User: Which surface of the target does this nanobody cover? The target is a phage protein of the HK97 gp10 family, from Pseudomonadota.

Target sequence: MARLNPRIVAKLKNIPAVAVEAAQKAMEEGAAEIVAAMKAAAPHDQGDLRDSIGWTWGEVPAGTFMIDEIRSGKNKGDQYATLRIKIYAGNADAFYARFHEFGTSTGVPAQPFFFPVWKARKAEFRKRIRKEVRAAIKEAWRNG

Starting nanobody: EVQLVESGGGLVQAGGSLRLSCVASGISLSYRLLAWYRQPPGNERDWVATIPGDKTYYADSVKGRFTVSRDNAKNTLYLQMNSLEPEDTATYYCWDFTHDIWGQGTLVTVSS

Folding the sequences together gives this model.
């Protein structure tokens, strides 16, 4: 090809940035919604554990653990697959003392209240990220 | 698929040391809540140590003698066991809290 239309060239240069921006926004919004739902599921007497729930792009806070991590794309080949958001909890020593109970003849410690919320919502969260990125790319192409 | 594989067990005299390894595949161990348990012959599994994020917690019976750690570059969880006693004889298991996945275990026998 000897030359591309300057308008087409501008659209092509803009798409990676638009995709990353849409992924970041969808991931932050989705993570905030899931964290809120996890907190809402907390029993009255587990306020310290409830308050320890959050999300981050960086390292999880001291004393917490990562519940799970979600990427912006399905594989490393995607232009926008480098974003990773973490959901975390567990900033209370009393929570970790419950691990002493695991392995007794009575079975595994009860799953914390936030795990059913995460398991129920993680698939839709991933789908929403993909949907919002595709929509933003389509809109950028149309408006460029 | 997520897998955990323990190694490093064996026969050791009382007072000796061993380092157990738990190598993960299919999952990154970074920031995850991990634990070591042990099952003495004919007994239930007992909690040994837990490592959420950056903190470590130990059963009273192993405090000061055992150290749990993680090497994110090698995707490996470690248990350094010092001053071993015959009562430490057990099959040692690593466990990933989030996926509820256990390794197959590694046998440690401490002779008097």
């Amino acid at each position: 090809m000897a030359r591309l239309n300057p308008r087409i060239v501008a659209k092509l240069k803009n798409i990676p940035a638009v995709a990353v921006e849409a992924a970041q926004k969808a991931m932050e919004e989705g993570a905030a919604e899931i964290v809120a739902a996890m907190k809402a599921a907390a029993p009255h007497d587990q306020g310290d554990l409830r308050d320890s729930i959050g999300w981050t792009w960086g390292e999880v806070p001291a004393g917490t653990f990562m519940i799970d991590e979600i990427r912006s794309g399905k594989n490393k080949g995607d232009q926008y697959a480098t974003l990773r958001i973490k959901i975390y909890a567990g900033n209370a020593d009393a929570f970790y003392a419950r691990f002493h109970e695991f392995g007794t003849s009575t079975g595994v410690p009860a799953q914390p209240f936030f795990f059913p919320v995460w398991k129920a919502r993680k698939a839709e969260f991933r789908k929403r990220i993909r949907k919002e990125v595709r929509a933003a790319i389509k809109e950028a192409w149309r408006n460029g | 698929e997520v897998q955990l594989v323990e190694s490093g067990g064996g026969l050791v005299q009382a007072g000796g040391s061993l380092r157990l390894s738990c190598v993960a595949s299919g999952i990154s161990l970074s920031y995850r809540l991990l634990a070591w348990y042990r099952q003495p012959p004919g007994n239930e599994r007992d909690w040994v140590a837990t490592i959420p994020g950056d903190k470590t917690y130990y059963a009273d019976s192993v405090k000061g003698r055992f150290t749990v750690s993680r090497d994110n570059a090698k995707n490996t969880l470690y248990l350094q066991m010092n001053s071993l006693e015959p009562e430490d004889t057990a099959t040692y298991y690593c466990w990933d809290f989030t996926h509820d996945i256990w390794g197959q275990g590694t046998l440690v026998t401490v002779s008097s």

Model: It covers a largely hydrophobic surface made of a target strand carrying F65, M66 and D68, helices carrying Y96, F99 and F115, and neighbouring loops. The binder's CDR1 lies along the strand, CDR2 meets target Y96, and CDR3 reaches target P112 and F115. Numbering is sequential along each chain and follows no antibody scheme. All structures and outcomes here are computed, and none has been measured.

User: If T98Q were made, would you call the result a stronger or weaker binder?

Model: Much weaker than the start, by prediction. Binder T98, in CDR3, only grazes target M66, I67 and F115. The mutant cannot be placed reliably on the target, so its contacts are unknown. The longer glutamine may not fit between strand and helix.

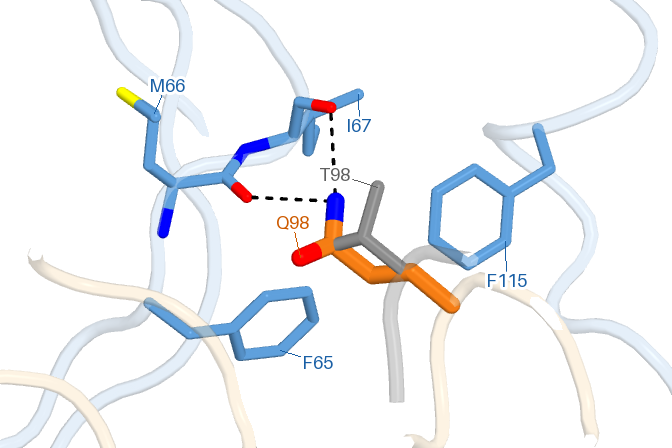
T98Q beside target M66, I67 and F115, with the old side chain gray, the new one orange and target residues blue. The close-ups each come from a single predicted structure, whose polar contacts are dashed; the text follows the consensus of the predictions, so the two can differ.

User: Say what D54L with F97Y does to the interaction.

Model: The pair is predicted to loosen it, so the starting design stays. Binder D54, in CDR2, touches target A62 and hydrogen-bonds to the backbone of target G63. Binder F97, in CDR3, sits among target F65, F99, P112 and F115. Leucine cannot make a side-chain hydrogen bond, which may matter, but with no dependable model of this mutant and both changes made together, neither can be blamed.

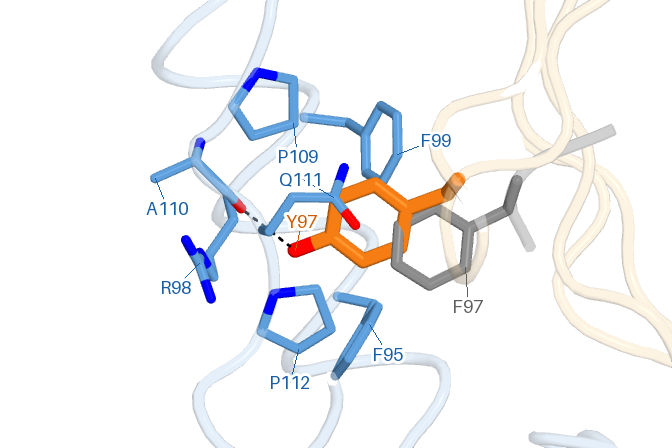
F97Y near target F95, F99 and P112.

User: Where does the Y57F mutant stand relative to the best design so far?

Model: Ahead in predicted binding, and Y57F is carried forward. Binder Y57, in CDR2, rests against target Y96 and hydrogen-bonds to target D93. Phenylalanine gives up that bond and keeps the ring contact, which suggests that the ring is the useful part. The hydroxyl may not repay the cost of leaving water. Elsewhere, binder T98 gains contact with target D68, and binder D54 loses its bond to target G63.

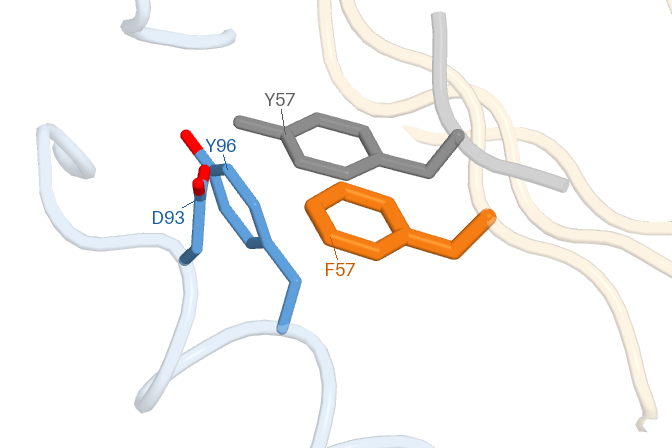
Y57F with target D93 and Y96.

User: Does Y31I with R32Q enhance binding?

Model: No, it sharply reduces predicted binding. In CDR1, binder Y31 touches target E59 and V60 and pairs its backbone with that of target M66. Binder R32 lies against that same methionine and forms a salt bridge with target D68. No trustworthy arrangement emerges for the mutant. Losing the positive charge is a plausible cause, though isoleucine could contribute.

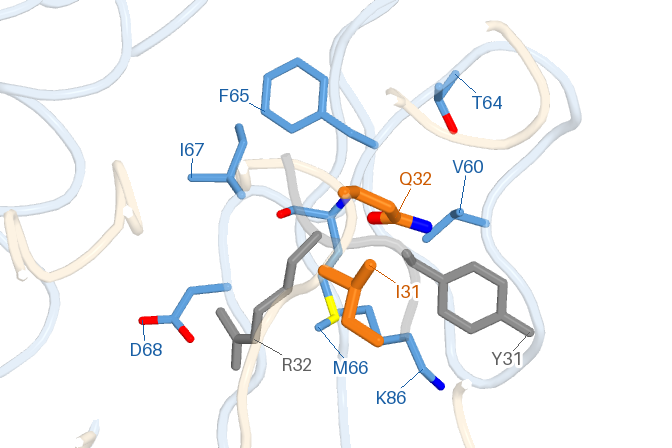
Y31I and R32Q, laid onto the earlier design's pose, near target V60, M66, D68 and K86.

User: Would R32H alone make a stronger or weaker binder?

Model: A far weaker one is expected, and again the complex is too uncertain to read. Histidine is shorter than arginine and mostly neutral, so it probably cannot reach past target M66 and pair with target D68. This mutation isolates binder R32 and supports its importance.

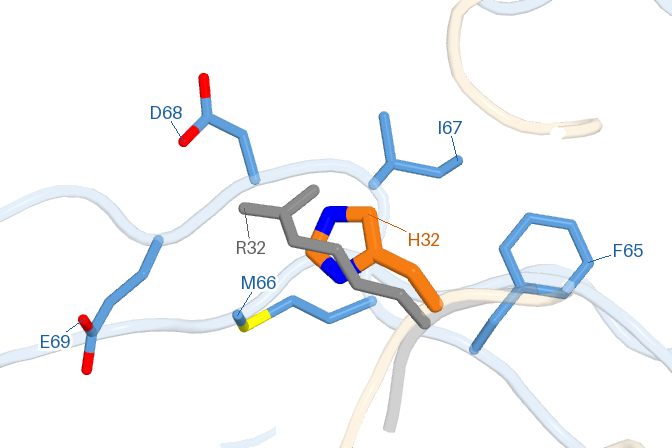
R32H beside target M66, D68 and E69.

User: What does F57L do to the interaction?

Model: It loosens the modelled interaction greatly. Binder L57 still touches target Y96 and adds target F99, while binder K55 also reaches that tyrosine. The added contacts do not explain the loss. A flat aromatic ring may simply fit target Y96 better than a branched side chain does.

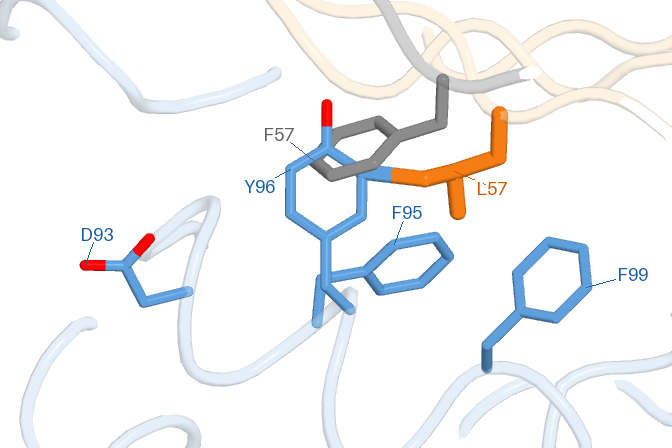
F57L near target D93, Y96 and F99.

User: Where does P52A with F97Y stand against the best design so far?

Model: Ahead, according to the prediction, and both mutations are kept. Binder P52, in CDR2, touches target Y96, and alanine keeps that contact while adding target F65. Binder Y97 stays against target P112 and F115 but gives up target F65. Binder Y31 also gains side contact with target M66, and binder D54 recovers its bond to target G63. Removing proline may let CDR2 settle differently, but the credit cannot be divided. F97Y has now appeared in both a losing pair and a winning one, so it is at least tolerated in this setting.

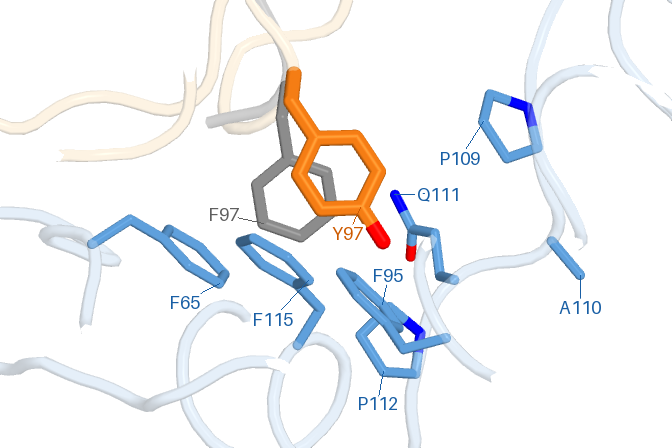
F97Y among target F65, P112 and F115.

User: Does T98A enhance binding?

Model: No, computed binding falls. In the best design so far, binder T98 hydrogen-bonds to the backbone of target I67 and touches target D68 and F115. Alanine retains only the last of these, and the missing hydroxyl is a likely reason for the decline.

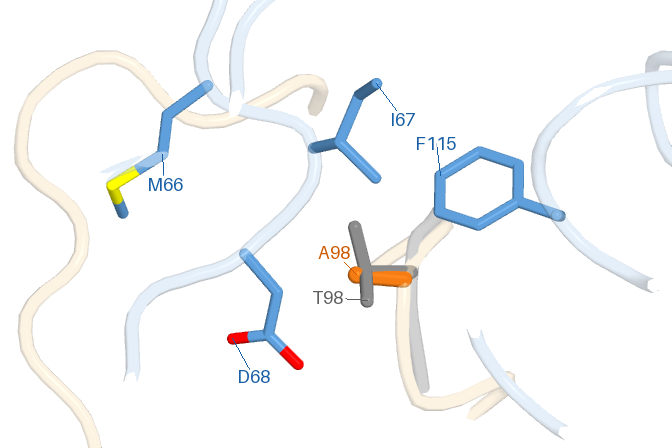
T98A beside target I67, D68 and F115.

User: With Y97V, would you call the binder stronger or weaker?

Model: Weaker, as modelled. Valine keeps target F115 and bonds through its own backbone to target Q111, but loses target P112. Binder L33 gains target F115, and binder Y37 and W102 gain target P109, while binder Y31 no longer packs against target M66 and K86. Valine may be too small for the space the ring fills.

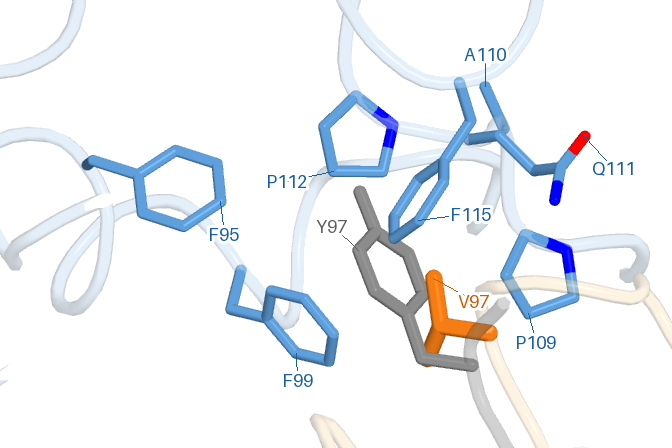
Y97V near target Q111, P112 and F115.

User: Say what Y31M with T98A does to the interaction.

Model: It tightens the predicted interaction, and both mutations are carried forward. Binder M31 keeps target V60 and the backbone pairing with target M66, shedding tyrosine's packing against target E59, M66 and K86. Binder A98 touches only target D68. Binder D100 gains a salt bridge with target K119, binder L33 reaches target F115, and binder Y37 reaches target P109, while binder D54 loses its bond to target G63.

Because T98A alone sets the same parent back, the gain points to Y31M, at least alongside alanine. Flexible methionine may let the rest of the binder seat better.

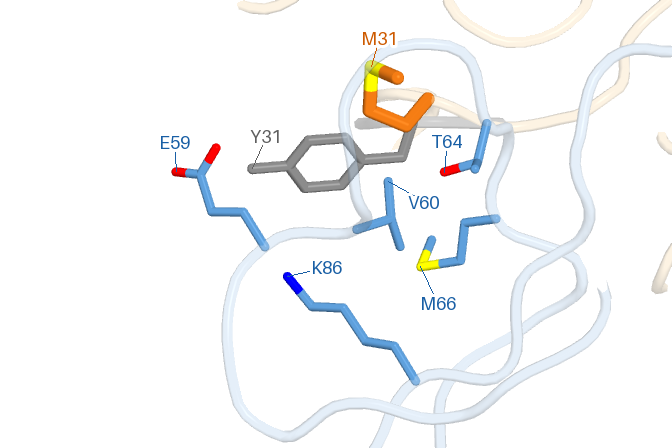
Y31M with target E59, V60, M66 and K86.

User: Where does A52L stand relative to that design?

Model: Far behind in predicted binding. Binder A52 fits against target F65 and Y96. Leucine keeps the former but trades the latter for target F95, which binder L33 now touches too. The larger side chain probably disturbs how CDR2 sits on the helix.

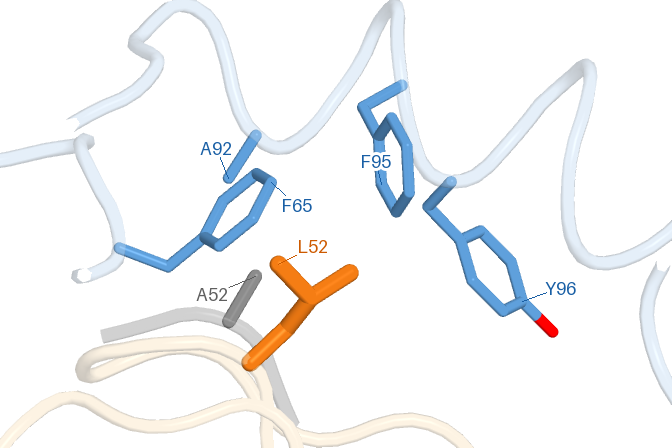
A52L among target F65, F95 and Y96.

User: Does A52P with Y97F enhance binding?

Model: No, it is expected to reduce binding greatly. Both mutations restore starting residues. Binder P52 keeps target F65 but loses target Y96. Binder F97 still touches target P112 and F115, but the hydrogen bond from its backbone to target K119, present with tyrosine, is gone. This supports alanine and tyrosine as a pair without separating their roles.

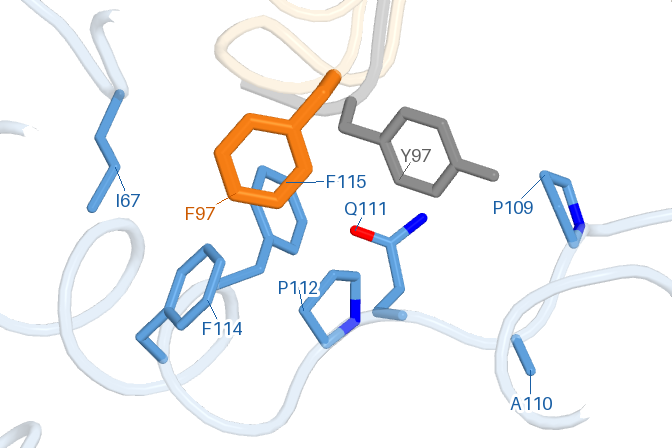
Y97F near target P112, F114 and F115.

User: If A98E were made, would the binder be stronger or weaker?

Model: Much weaker in the prediction. Binder A98 touches target D68, whereas glutamate lies against target F115 and bonds to its backbone. The whole binder shifts: its M31 loses target V60 and the backbone pairing with target M66, and its R32 also leaves that methionine. Extra length and repulsion from target D68 may together pull CDR1 off the strand.

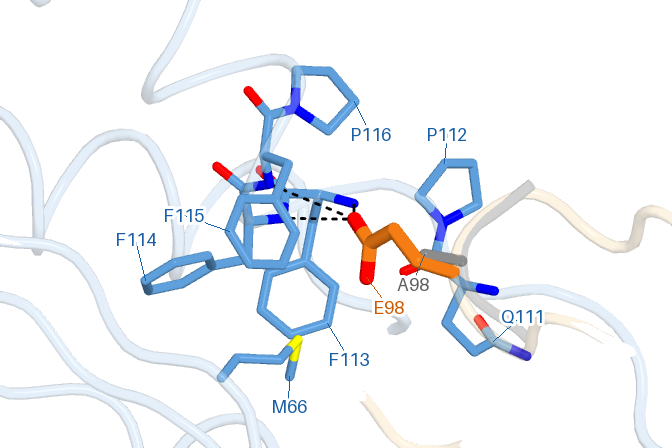
A98E, with the old binder laid onto the new pose, near target M66, P112 and F115.

User: What does L33T with A98S do to the interaction?

Model: It loosens the computed interaction a great deal. Binder L33, in CDR1, nestles against target F65 and F115, while threonine only brushes target F65 and M66. Binder S98 trades contact with target D68 for a bond to the backbone of target I67, and binder D100 loses its salt bridge with target K119. A smaller, polar residue seems a poor match for the aromatic patch, although L33T is not isolated here.

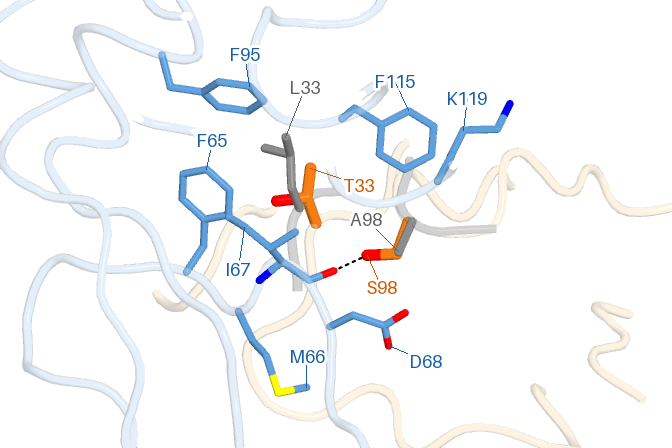
A98S and L33T with target F65, I67, F115 and K119.

User: Where does F57I with Y97F stand against the best design so far?

Model: Behind it in modelled binding. Binder I57 keeps target Y96 and adds target F99, as leucine does. Binder F97 adds target F65 and F114 but loses its backbone bond to target K119, and binder D100 loses its salt bridge to that lysine. Binder L33 swaps target F115 for F95, and binder K55 gains target Y96. Either the missing ring at binder position 57 or the lost polar contacts could be responsible.

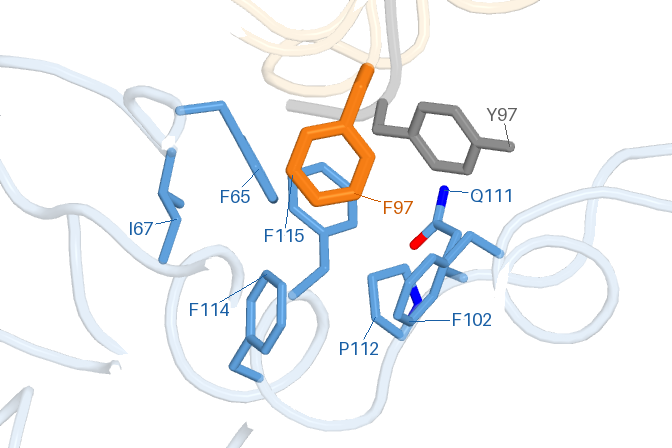
Y97F among target F65, P112, F114 and F115.

User: Does A59H with H99W enhance binding?

Model: No, predicted binding drops steeply. Binder A59, in CDR2, has no stable partner, and histidine reaches target G103. Binder H99, in CDR3, only skims target D68 and K122, while tryptophan presses against both and against target F115, W118 and K119. The binder shifts, its R32 bonding to the backbone of target I67. Binder L33 and Y97 leave target F115 for F95, and binder A98 loses target D68. Tryptophan may win its contacts by displacing better ones, though the histidine could share the blame.

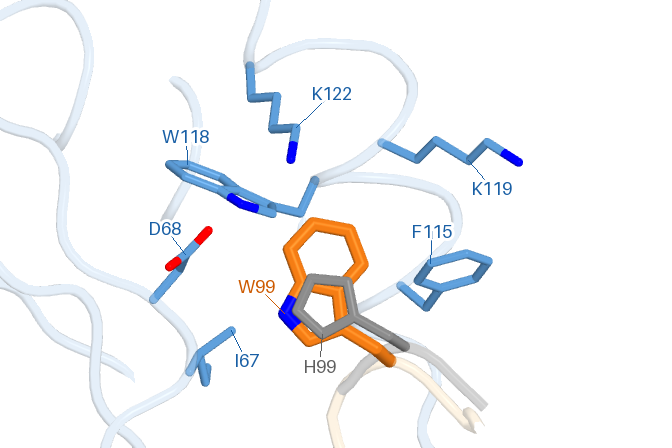
H99W, with the old binder laid onto the new pose, near target D68, F115, W118, K119 and K122.

User: Which design is best overall?

Model: The one carrying Y31M, P52A, Y57F, F97Y and T98A. It is predicted to bind far better than the start, with moderate confidence in the modelled interface.

Its sequence: EVQLVESGGGLVQAGGSLRLSCVASGISLSMRLLAWYRQPPGNERDWVATIAGDKTFYADSVKGRFTVSRDNAKNTLYLQMNSLEPEDTATYYCWDYAHDIWGQGTLVTVSS

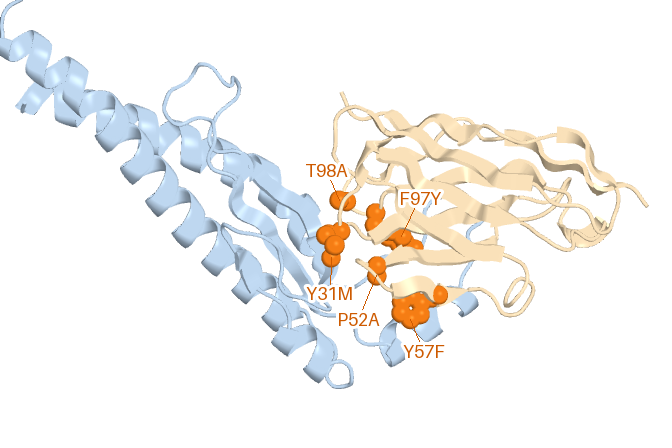
The whole final complex, with the target pale blue, the binder pale orange and side chains that differ from the start as orange spheres.

User: What does this target want from a binder?

Model: Along the strand, the predictions favor methionine at binder position 31, its backbone paired with target M66, and arginine at binder position 32 opposite target D68. Against target Y96, they favor phenylalanine at binder position 57 and a small alanine at 52. Around target F115, they favor an aromatic residue at binder position 97 and probably a hydrophobic leucine at 33. The advantage of binder A52 and Y97 over the starting residues is shown only as a pair. The best design also links binder D100 to target K119, though no mutation tests that directly.

The predictions argue against removing the charge at binder position 32, replacing the ring at 57 or 97 with a branched side chain, and putting leucine at 52. Binder position 98 appears to need a short side chain, since glutamine and glutamate both fare badly, although alanine is no gain by itself. Extra contacts are not enough, particularly when they move the binder away from target M66 or F115.